Target, a PCRF domain-containing protein from Myxococcia: MSLSDLNQRVTNAITLAEGLPKDSPRAWAAFREVSKLEEEIASLTSPQDLEGEIARLGAVASALSAKEPLRALRLGEQYVAHGLAADVAAKLQSLLDSAEQQVDALLEHEPTVEPARFTLTAV

Starting minibinder, 94 residues: MSEEEKFERLLNENFDEEFKNAYFYLMRGIRIDAIILNDEEMLEKLKEFVERLIKGEDILEVLEELKEVLEEDEDFEEYVEELEELIEKVKEKE

Structure prediction before any mutation:
Amino acid sequence: MSLSDLNQRVTNAITLAEGLPKDSPRAWAAFREVSKLEEEIASLTSPQDLEGEIARLGAVASALSAKEPLRALRLGEQYVAHGLAADVAAKLQSLLDSAEQQVDALLEHEPTVEPARFTLTAV
Amino acid sequence: MSEEEKFERLLNENFDEEFKNAYFYLMRGIRIDAIILNDEEMLEKLKEFVERLIKGEDILEVLEELKEVLEEDEDFEEYVEELEELIEKVKEKE
């Protein structure tokens, strides 16, 4: 798929995702698709070019909108290693801070209780 | 035909690849900054501007109004110059 086609598809995917009810499983899945398209664009673009900067930030931002903070952190760590310009790196760090806050919120609801998965498999 | 497909056709028929890329990157950049700032008002305005373009409103009119919104907001002032370049290209194409 060409870069031009990917840019059109991600734009259409964003429009679709924003039209869905907030905080719904359909919206989360739609933002996951946005993040994957942005990740694909990032893989085809230089981190030093505008399109590469936008795609990298967008992949992380959309992962947060998809309620996937661990994926956002993984992508963010990969993109930090790409050597981003200072202003882009600052924006990325703000997104990573938000991802960590999402993770902390999840841990606060499930601090150190035994695994629920283990309990479900015993049934 | 979806409204997104109608807008895509409009861009393809009237503007070159360079214009389209500049437009898409500009809009995605503003949106990302609004997300970082937790600026729901800007996110809603961007959504409304895109919807107006998809419904067939005049692209020059919508872009000029977006420019006014960005000019009033210190956090988005950096995008005004790039948007002005897009507006000039629209005026050249009629």
């Amino acid at each position: 798929m060409s870069l031009s086609d990917l840019n059109q598809r991600v734009t259409n995917a964003i429009t679709l995702a924003e039209g869905l009810p907030k905080d719904s499983p359909r919206a989360w899945a739609a933002f996951r698709e946005v993040s994957k398209l942005e990740e694909e664009i990032a893989s085809l673009t230089s981190p030093q070019d505008l399109e590469g900067e936008i795609a990298r930030l967008g992949a992380v931002a959309s992962a947060l909108s998809a309620k996937e903070p661990l994926r956002a952190l993984r992508l963010g760590e990969q993109y930090v290693a790409h050597g981003l310009a200072a202003d882009v790196a600052a924006k990325l760090q703000s997104l990573l801070d938000s991802a960590e806050q999402q993770v902390d919120a999840l841990l606060e609801h499930e601090p150190t209780v035994e695994p629920a998965r283990f309990t479900l498999t015993a049934v | 035909m979806s409204e997104e497909e109608k807008f895509e056709r409009l861009l393809n028929e009237n503007f070159d690849e360079e214009f389209k890329n500049a437009y898409f990157y500009l809009m995605r950049g503003i949106r990302i900054d609004a997300i970082i700032l937790n600026d729901e008002e800007m996110l809603e305005k961007l959504k409304e501007f895109v919807e107006r373009l998809i419904k067939g409103e005049d692209i020059l009119e919508v872009l000029e109004e977006l420019k006014e919104v960005l000019e009033e907001d210190e956090d988005f002032e950096e995008y005004v110059e790039e948007l002005e370049e897009l507006i000039e290209k629209v005026k050249e194409k009629e």

The site lay mostly on target helices and combined polar residues (Asn7, Gln8, Thr11), charged ones (Glu18, Glu38, Glu51, Lys91) and nonpolar ones (Ile14, Ile54, Leu57, Leu95). The binder met it mainly through its second helix. All structures were predicted, and effects on binding were inferred from their computed scores rather than measured. Every replacement was in the binder, and each mutant was compared with the parent sequence, the best design up to that point.

Mutant 1 combined Arg28Glu and Arg31Glu in helix 2. Arg28 had hydrogen-bonded to target Asn7, lain against Val10, Ile14 and Ile54, and paired with Glu38; Arg31 had touched target Ile14 and paired with Glu18. The mutant was far inferior by the score. It had no reliable docked structure, probably because two salt bridges had become repulsions.

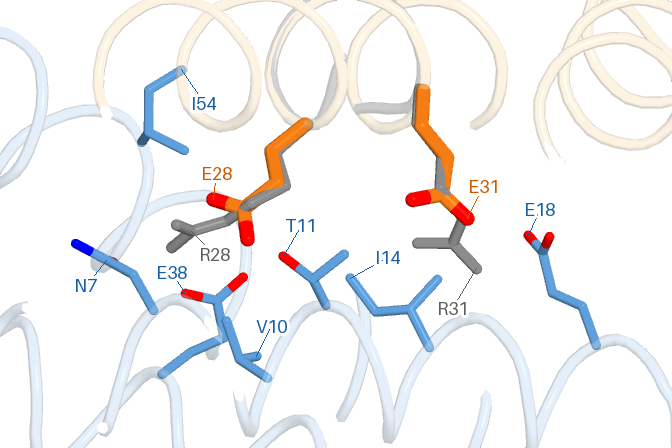
Arg28Glu and Arg31Glu, overlaid on the parent pose near target Glu18 and Glu38, with old side chains gray, new ones orange and target residues blue. Dashes in these pictures mark polar contacts in a single prediction; the text counts only contacts that most of the models share.

Mutant 2 carried Phe24Trp in helix 2 and Glu81Asp in helix 5. Phe24 had rested on target Gln8 and Thr11, while Glu81 had no stable contact. This pair scored as inferior. Trp24 additionally reached target Asn7, but binder Tyr25 lost its hydrogen bond to that residue and binder Lys47 lost one to the target Glu18 backbone. The larger ring may have unsettled the surrounding fit.

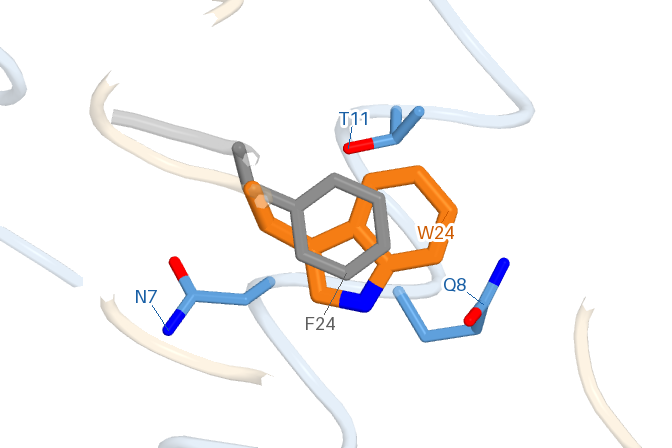
Phe24Trp beside target Asn7, Gln8 and Thr11.

In mutant 3, Tyr25Leu and Ile36Val altered helix 2. Tyr25 had hydrogen-bonded to target Asn7 and touched Leu50 and Glu51; Ile36 had touched target Lys91 and Leu95. The mutant was superior by the score and became the parent sequence. Leu25 lay against target Glu51 and Ile54, Val36 retained Leu95, and binder Glu8 gained a hydrogen bond to target Asn12. Nonpolar contact with Ile54 may have outweighed the lost tyrosine bond, although neither replacement was tested alone.

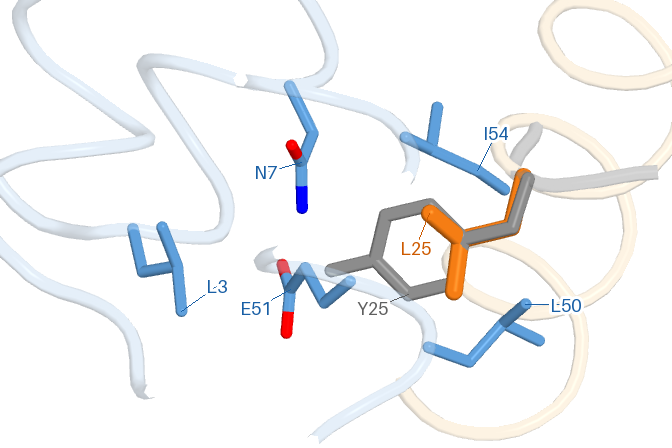
Tyr25Leu with target Asn7, Leu50, Glu51 and Ile54.

Mutant 4 introduced Glu4Pro in helix 1, with Phe24Asn and Gly29Asn. In the parent sequence, Glu4 grazed target Thr15, Phe24 covered Asn7, Gln8 and Thr11, and Gly29 grazed Ile54. The score was essentially unchanged, and the parent sequence was kept. Pro4 contacted target Asn12, Thr15 and Leu16, Asn29 met Ile54, and Asn24 retained only Thr11. Gains and losses may have cancelled.

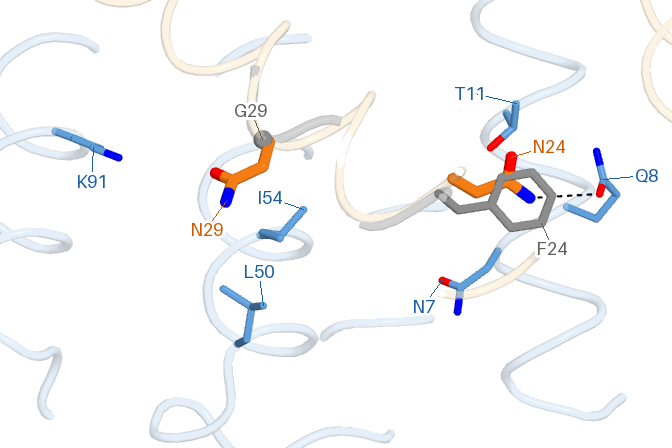
Phe24Asn and Gly29Asn near target Asn7, Gln8, Thr11 and Ile54.

Arg28Leu and Arg31Asp, in mutant 5, replaced the partners of target Glu38 and Glu18, respectively. The score placed this mutant far below the parent sequence. No dependable pose emerged. Leucine could supply neither the charge nor the hydrogen bond of Arg28, and aspartate was likely repelled by target Glu18.

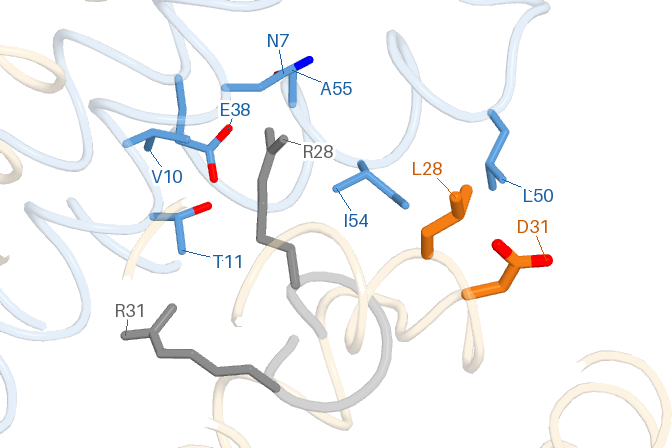
Arg28Leu and Arg31Asp, overlaid on the parent pose near target Asn7, Val10, Glu38 and Ile54.

Mutant 6 paired Asn12Thr in helix 1 with Gly29Leu. The old residues had only brushed target Gln8 and Ile54, respectively. By the score, the result was far inferior. The complex could not be modelled with confidence, and the small original contacts did not explain why. Leucine might have crowded the interface, although the similarly sized asparagine had fitted there.

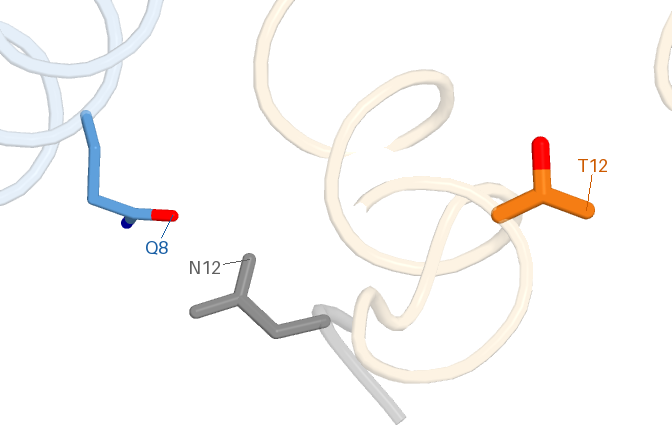
Asn12Thr, overlaid on the parent pose beside target Gln8.

Mutant 7 combined Glu4Pro and Phe7Leu in helix 1 with Leu83Val in helix 5. Only Glu4 had contacted the target, lightly at Thr15. This combination proved superior and was adopted as the parent sequence. Pro4 again met target Asn12, Thr15 and Leu16, Leu7 skimmed Thr11 and Thr15, and Val83 made no stable contact. Proline is readily accommodated in a helix's first turn and plausibly added useful nonpolar surface, but its contribution was not isolated.

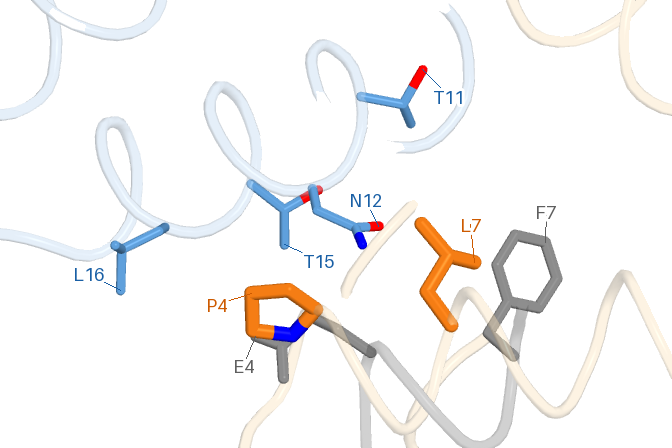
Glu4Pro and Phe7Leu with target Thr11, Asn12, Thr15 and Leu16.

Mutant 8 contained Pro4Ile, plus Glu17Asp and Arg31Lys in helix 2. Pro4 had lain on target Asn12, Thr15 and Leu16, Glu17 had hydrogen-bonded to Ser4, and Arg31 had paired with Glu18. The mutant scored as far inferior. Ile4 touched target Thr11 and Thr15, the shorter Asp17 lost Ser4, and binder Phe24 lost target Asn7 and Gln8. Lys31 kept the salt bridge, so altered packing seemed a likelier cause than lost charge pairing.

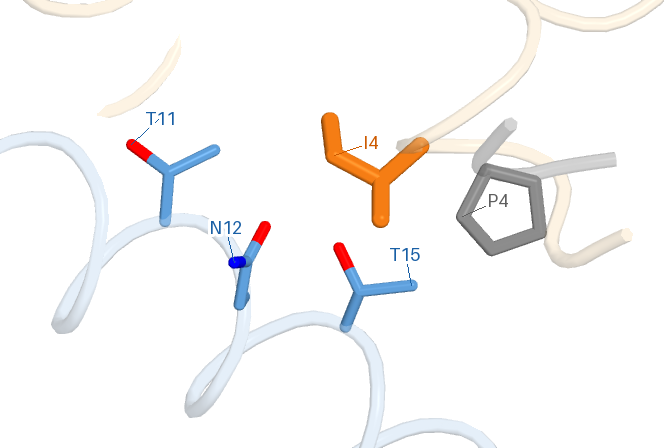
Pro4Ile near target Thr11, Asn12 and Thr15, with the parent binder overlaid on the mutant pose.

Lys20Arg and Leu25Glu, both in helix 2, made up mutant 9. Lys20 had grazed target Gln8, and Leu25 had rested on Glu51 and Ile54. The score was far inferior to that of the parent sequence. Arg20 had no stable partner, while Glu25 still touched target Ile54 but sat close to Glu51. Repulsion between the two carboxylates was the probable cost.

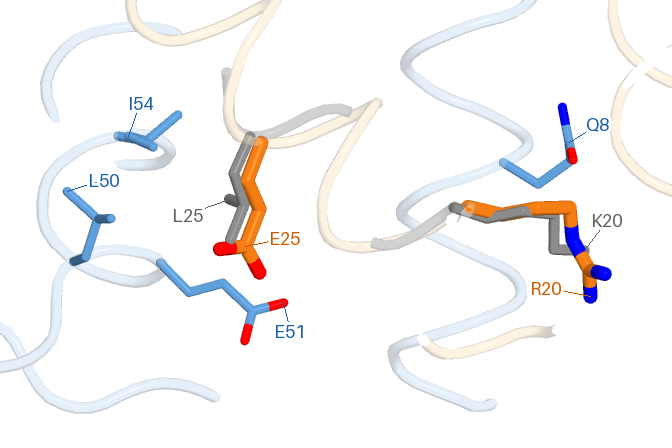
Leu25Glu and Lys20Arg near target Gln8, Glu51 and Ile54.

Mutant 10 brought together Arg28Lys, Gly29Ala and Arg31Phe. Arg28 had engaged target Asn7, Val10, Ile14, Glu38 and Ile54, Gly29 had grazed Ile54, and Arg31 had paired with Glu18. The mutant was far inferior by the score. Lys28 preserved the hydrogen bond and salt bridge but lost both target isoleucines, Ala29 touched Ile54, and the new phenylalanine lay on Thr11 and Ile14. The binder shifted, drawing Pro4 off target Thr15 and Leu16. Losing the Glu18 salt bridge and the packing of Arg28 may both have contributed.

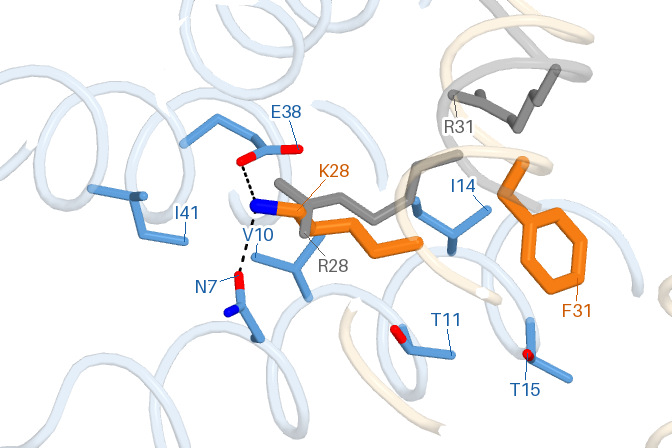
Arg28Lys and Arg31Phe with target Asn7, Val10, Thr11, Ile14 and Glu38.

Mutant 11 carried Phe19His in helix 2 and Asn38Lys in the following loop, where neither old residue had a stable target contact. Superior by the score, it became the parent sequence. Lys38 hydrogen-bonded to target Gln101, while His19 remained without a partner. Binder Asn21 gained a hydrogen bond to target Asn7 and binder Arg31 reached target Phe31, although binder Glu8 lost its bond to target Asn12. The long lysine probably extended the interface, but an indirect effect of His19 remained possible.

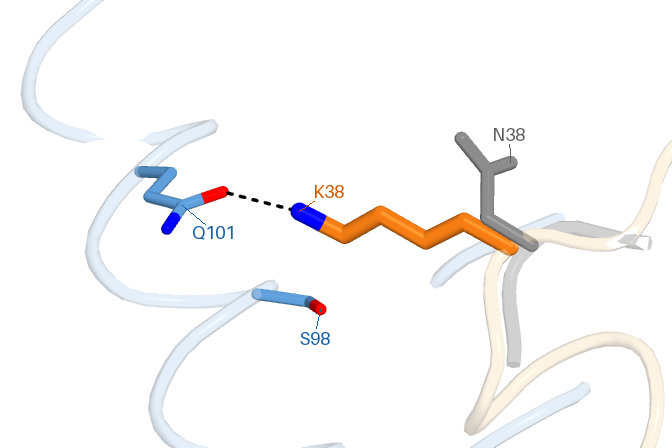
Asn38Lys beside target Ser98 and Gln101.

Mutant 12 joined Gly29Asn to Lys55Glu in helix 3. Neither position held a steady target contact in the parent sequence. The two designs scored comparably, so neither replacement was retained. Asn29 touched target Ile54, apparently to little benefit, and Glu55 found no partner.

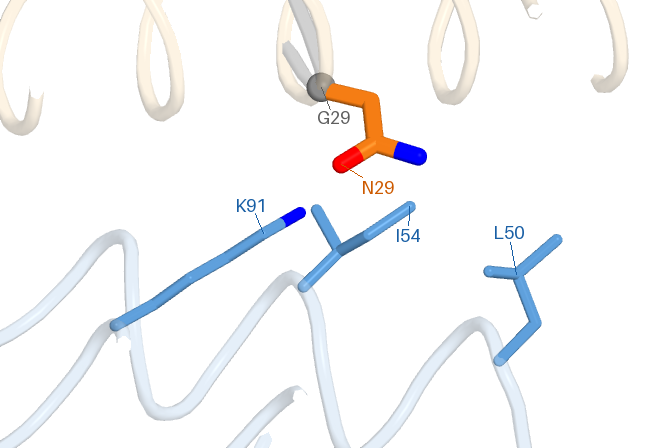
Gly29Asn near target Leu50, Ile54 and Lys91.

In mutant 13, Lys20Ala removed a marginal contact with target Gln8, and Phe24Leu replaced the ring lying on target Asn7, Gln8 and Thr11. The score ranked this mutant as inferior. Leu24 kept all three partners and Ala20 had none. Elsewhere, binder Pro4 lost target Thr15, Arg28 lost Ile14, and Arg31 moved from target Phe31 to Ile14. The flat ring may have seated the helix better, although Asn24 had been tolerated alongside other replacements.

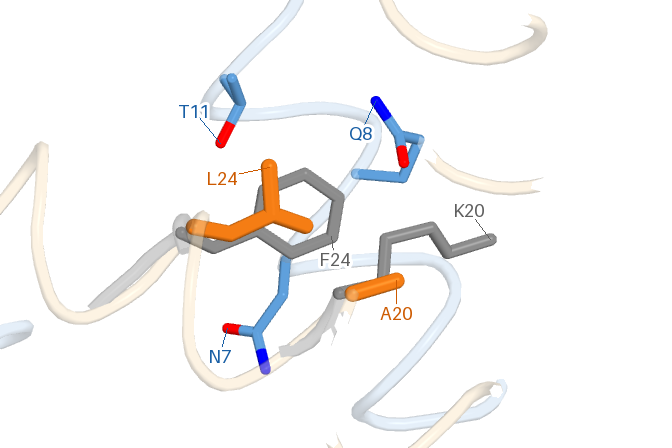
Phe24Leu and Lys20Ala with target Asn7, Gln8 and Thr11.

Mutant 14 combined Leu25Phe with Glu78Leu in helix 5. Leu25 had contacted target Glu51 and Ile54, and Glu78 had grazed Lys91. The score showed no clear difference, and the parent sequence stood. Phe25 added target Leu50, Leu78 had no stable contact, and binder Asn21 lost its bond to target Asn7. Position 25 thus appeared to accept either nonpolar side chain.

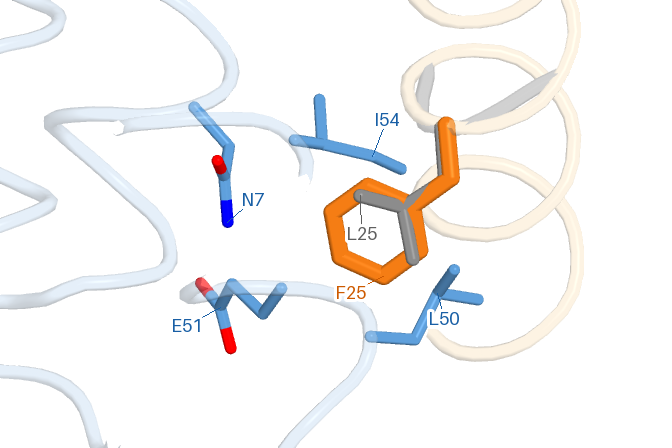
Leu25Phe beside target Asn7, Leu50, Glu51 and Ile54.

Arg9Lys in helix 1 and Glu85Tyr in helix 5, forming mutant 15, affected residues without stable target contacts. The mutant scored level with the parent sequence and was not adopted. Neither new side chain engaged the target, which presumably explained the lack of effect.

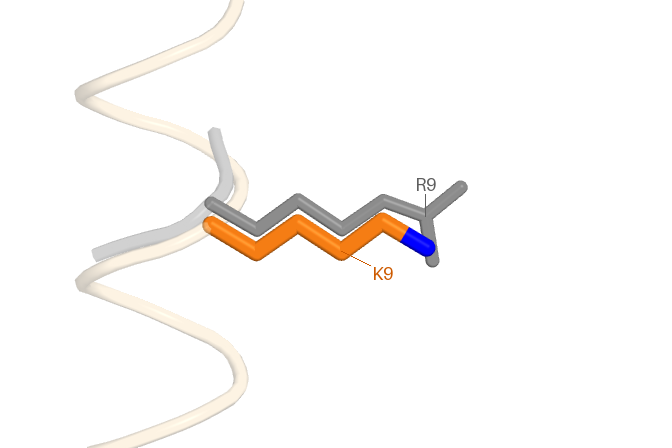
Arg9Lys, with no target residue close enough to be drawn.

Mutant 16 comprised Gly29Asn, Asp58Asn in a loop and Glu64Lys in helix 4. None of the old residues had steadily touched the target. It was comparable by the score, leaving the parent sequence in place. Only Asn29 made contact, again with target Ile54, and again this seemed to add little.

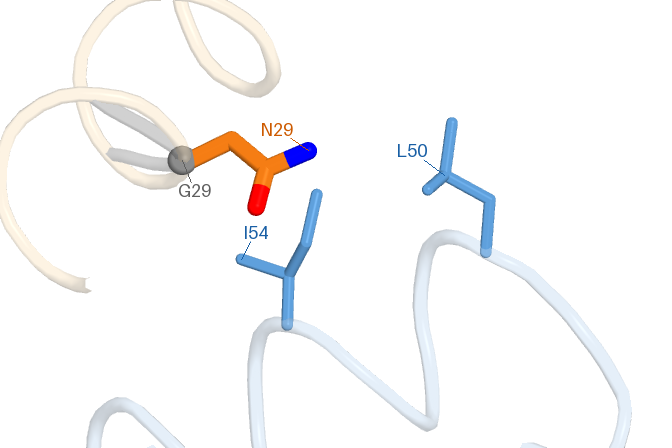
Gly29Asn near target Leu50 and Ile54.

The best design was mutant 11, which had a confidently predicted interface and was far superior to the start by the score. It carried Glu4Pro, Phe7Leu, Phe19His, Tyr25Leu, Ile36Val, Asn38Lys and Leu83Val.

Final sequence: MSEPEKLERLLNENFDEEHKNAYFLLMRGIRIDAIVLKDEEMLEKLKEFVERLIKGEDILEVLEELKEVLEEDEDFEEYVEEVEELIEKVKEKE

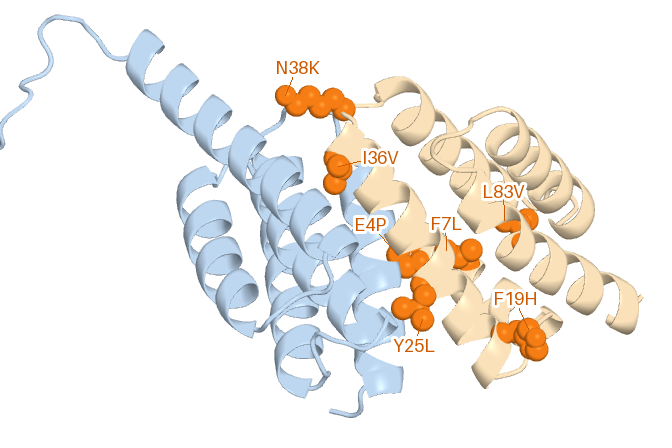
The final complex, with the target pale blue, the binder pale orange and side chains differing from the start as orange spheres.

Overall, the predictions favored a binder whose second helix presented Arg28 to target Glu38 and Asn7, and Arg31 to target Glu18. They favored phenylalanine at position 24 over target Asn7, Gln8 and Thr11, and leucine or phenylalanine at position 25 against target Ile54. Binder Ile32, Ile35 and Val36 continued the nonpolar face across target Leu57, Ala61 and Leu95, and binder Asp33 paired with target Lys91, although positions 32, 33 and 35 were never varied. At the edges, the favored designs placed Pro4 against target Asn12, Thr15 and Leu16, and Lys38 within reach of target Gln101. Because replacements always came in groups, these preferences remained inferences. The predictions argued most strongly against losing the two arginines or placing acidic side chains at binder positions 25, 28 or 31, which faced target glutamates.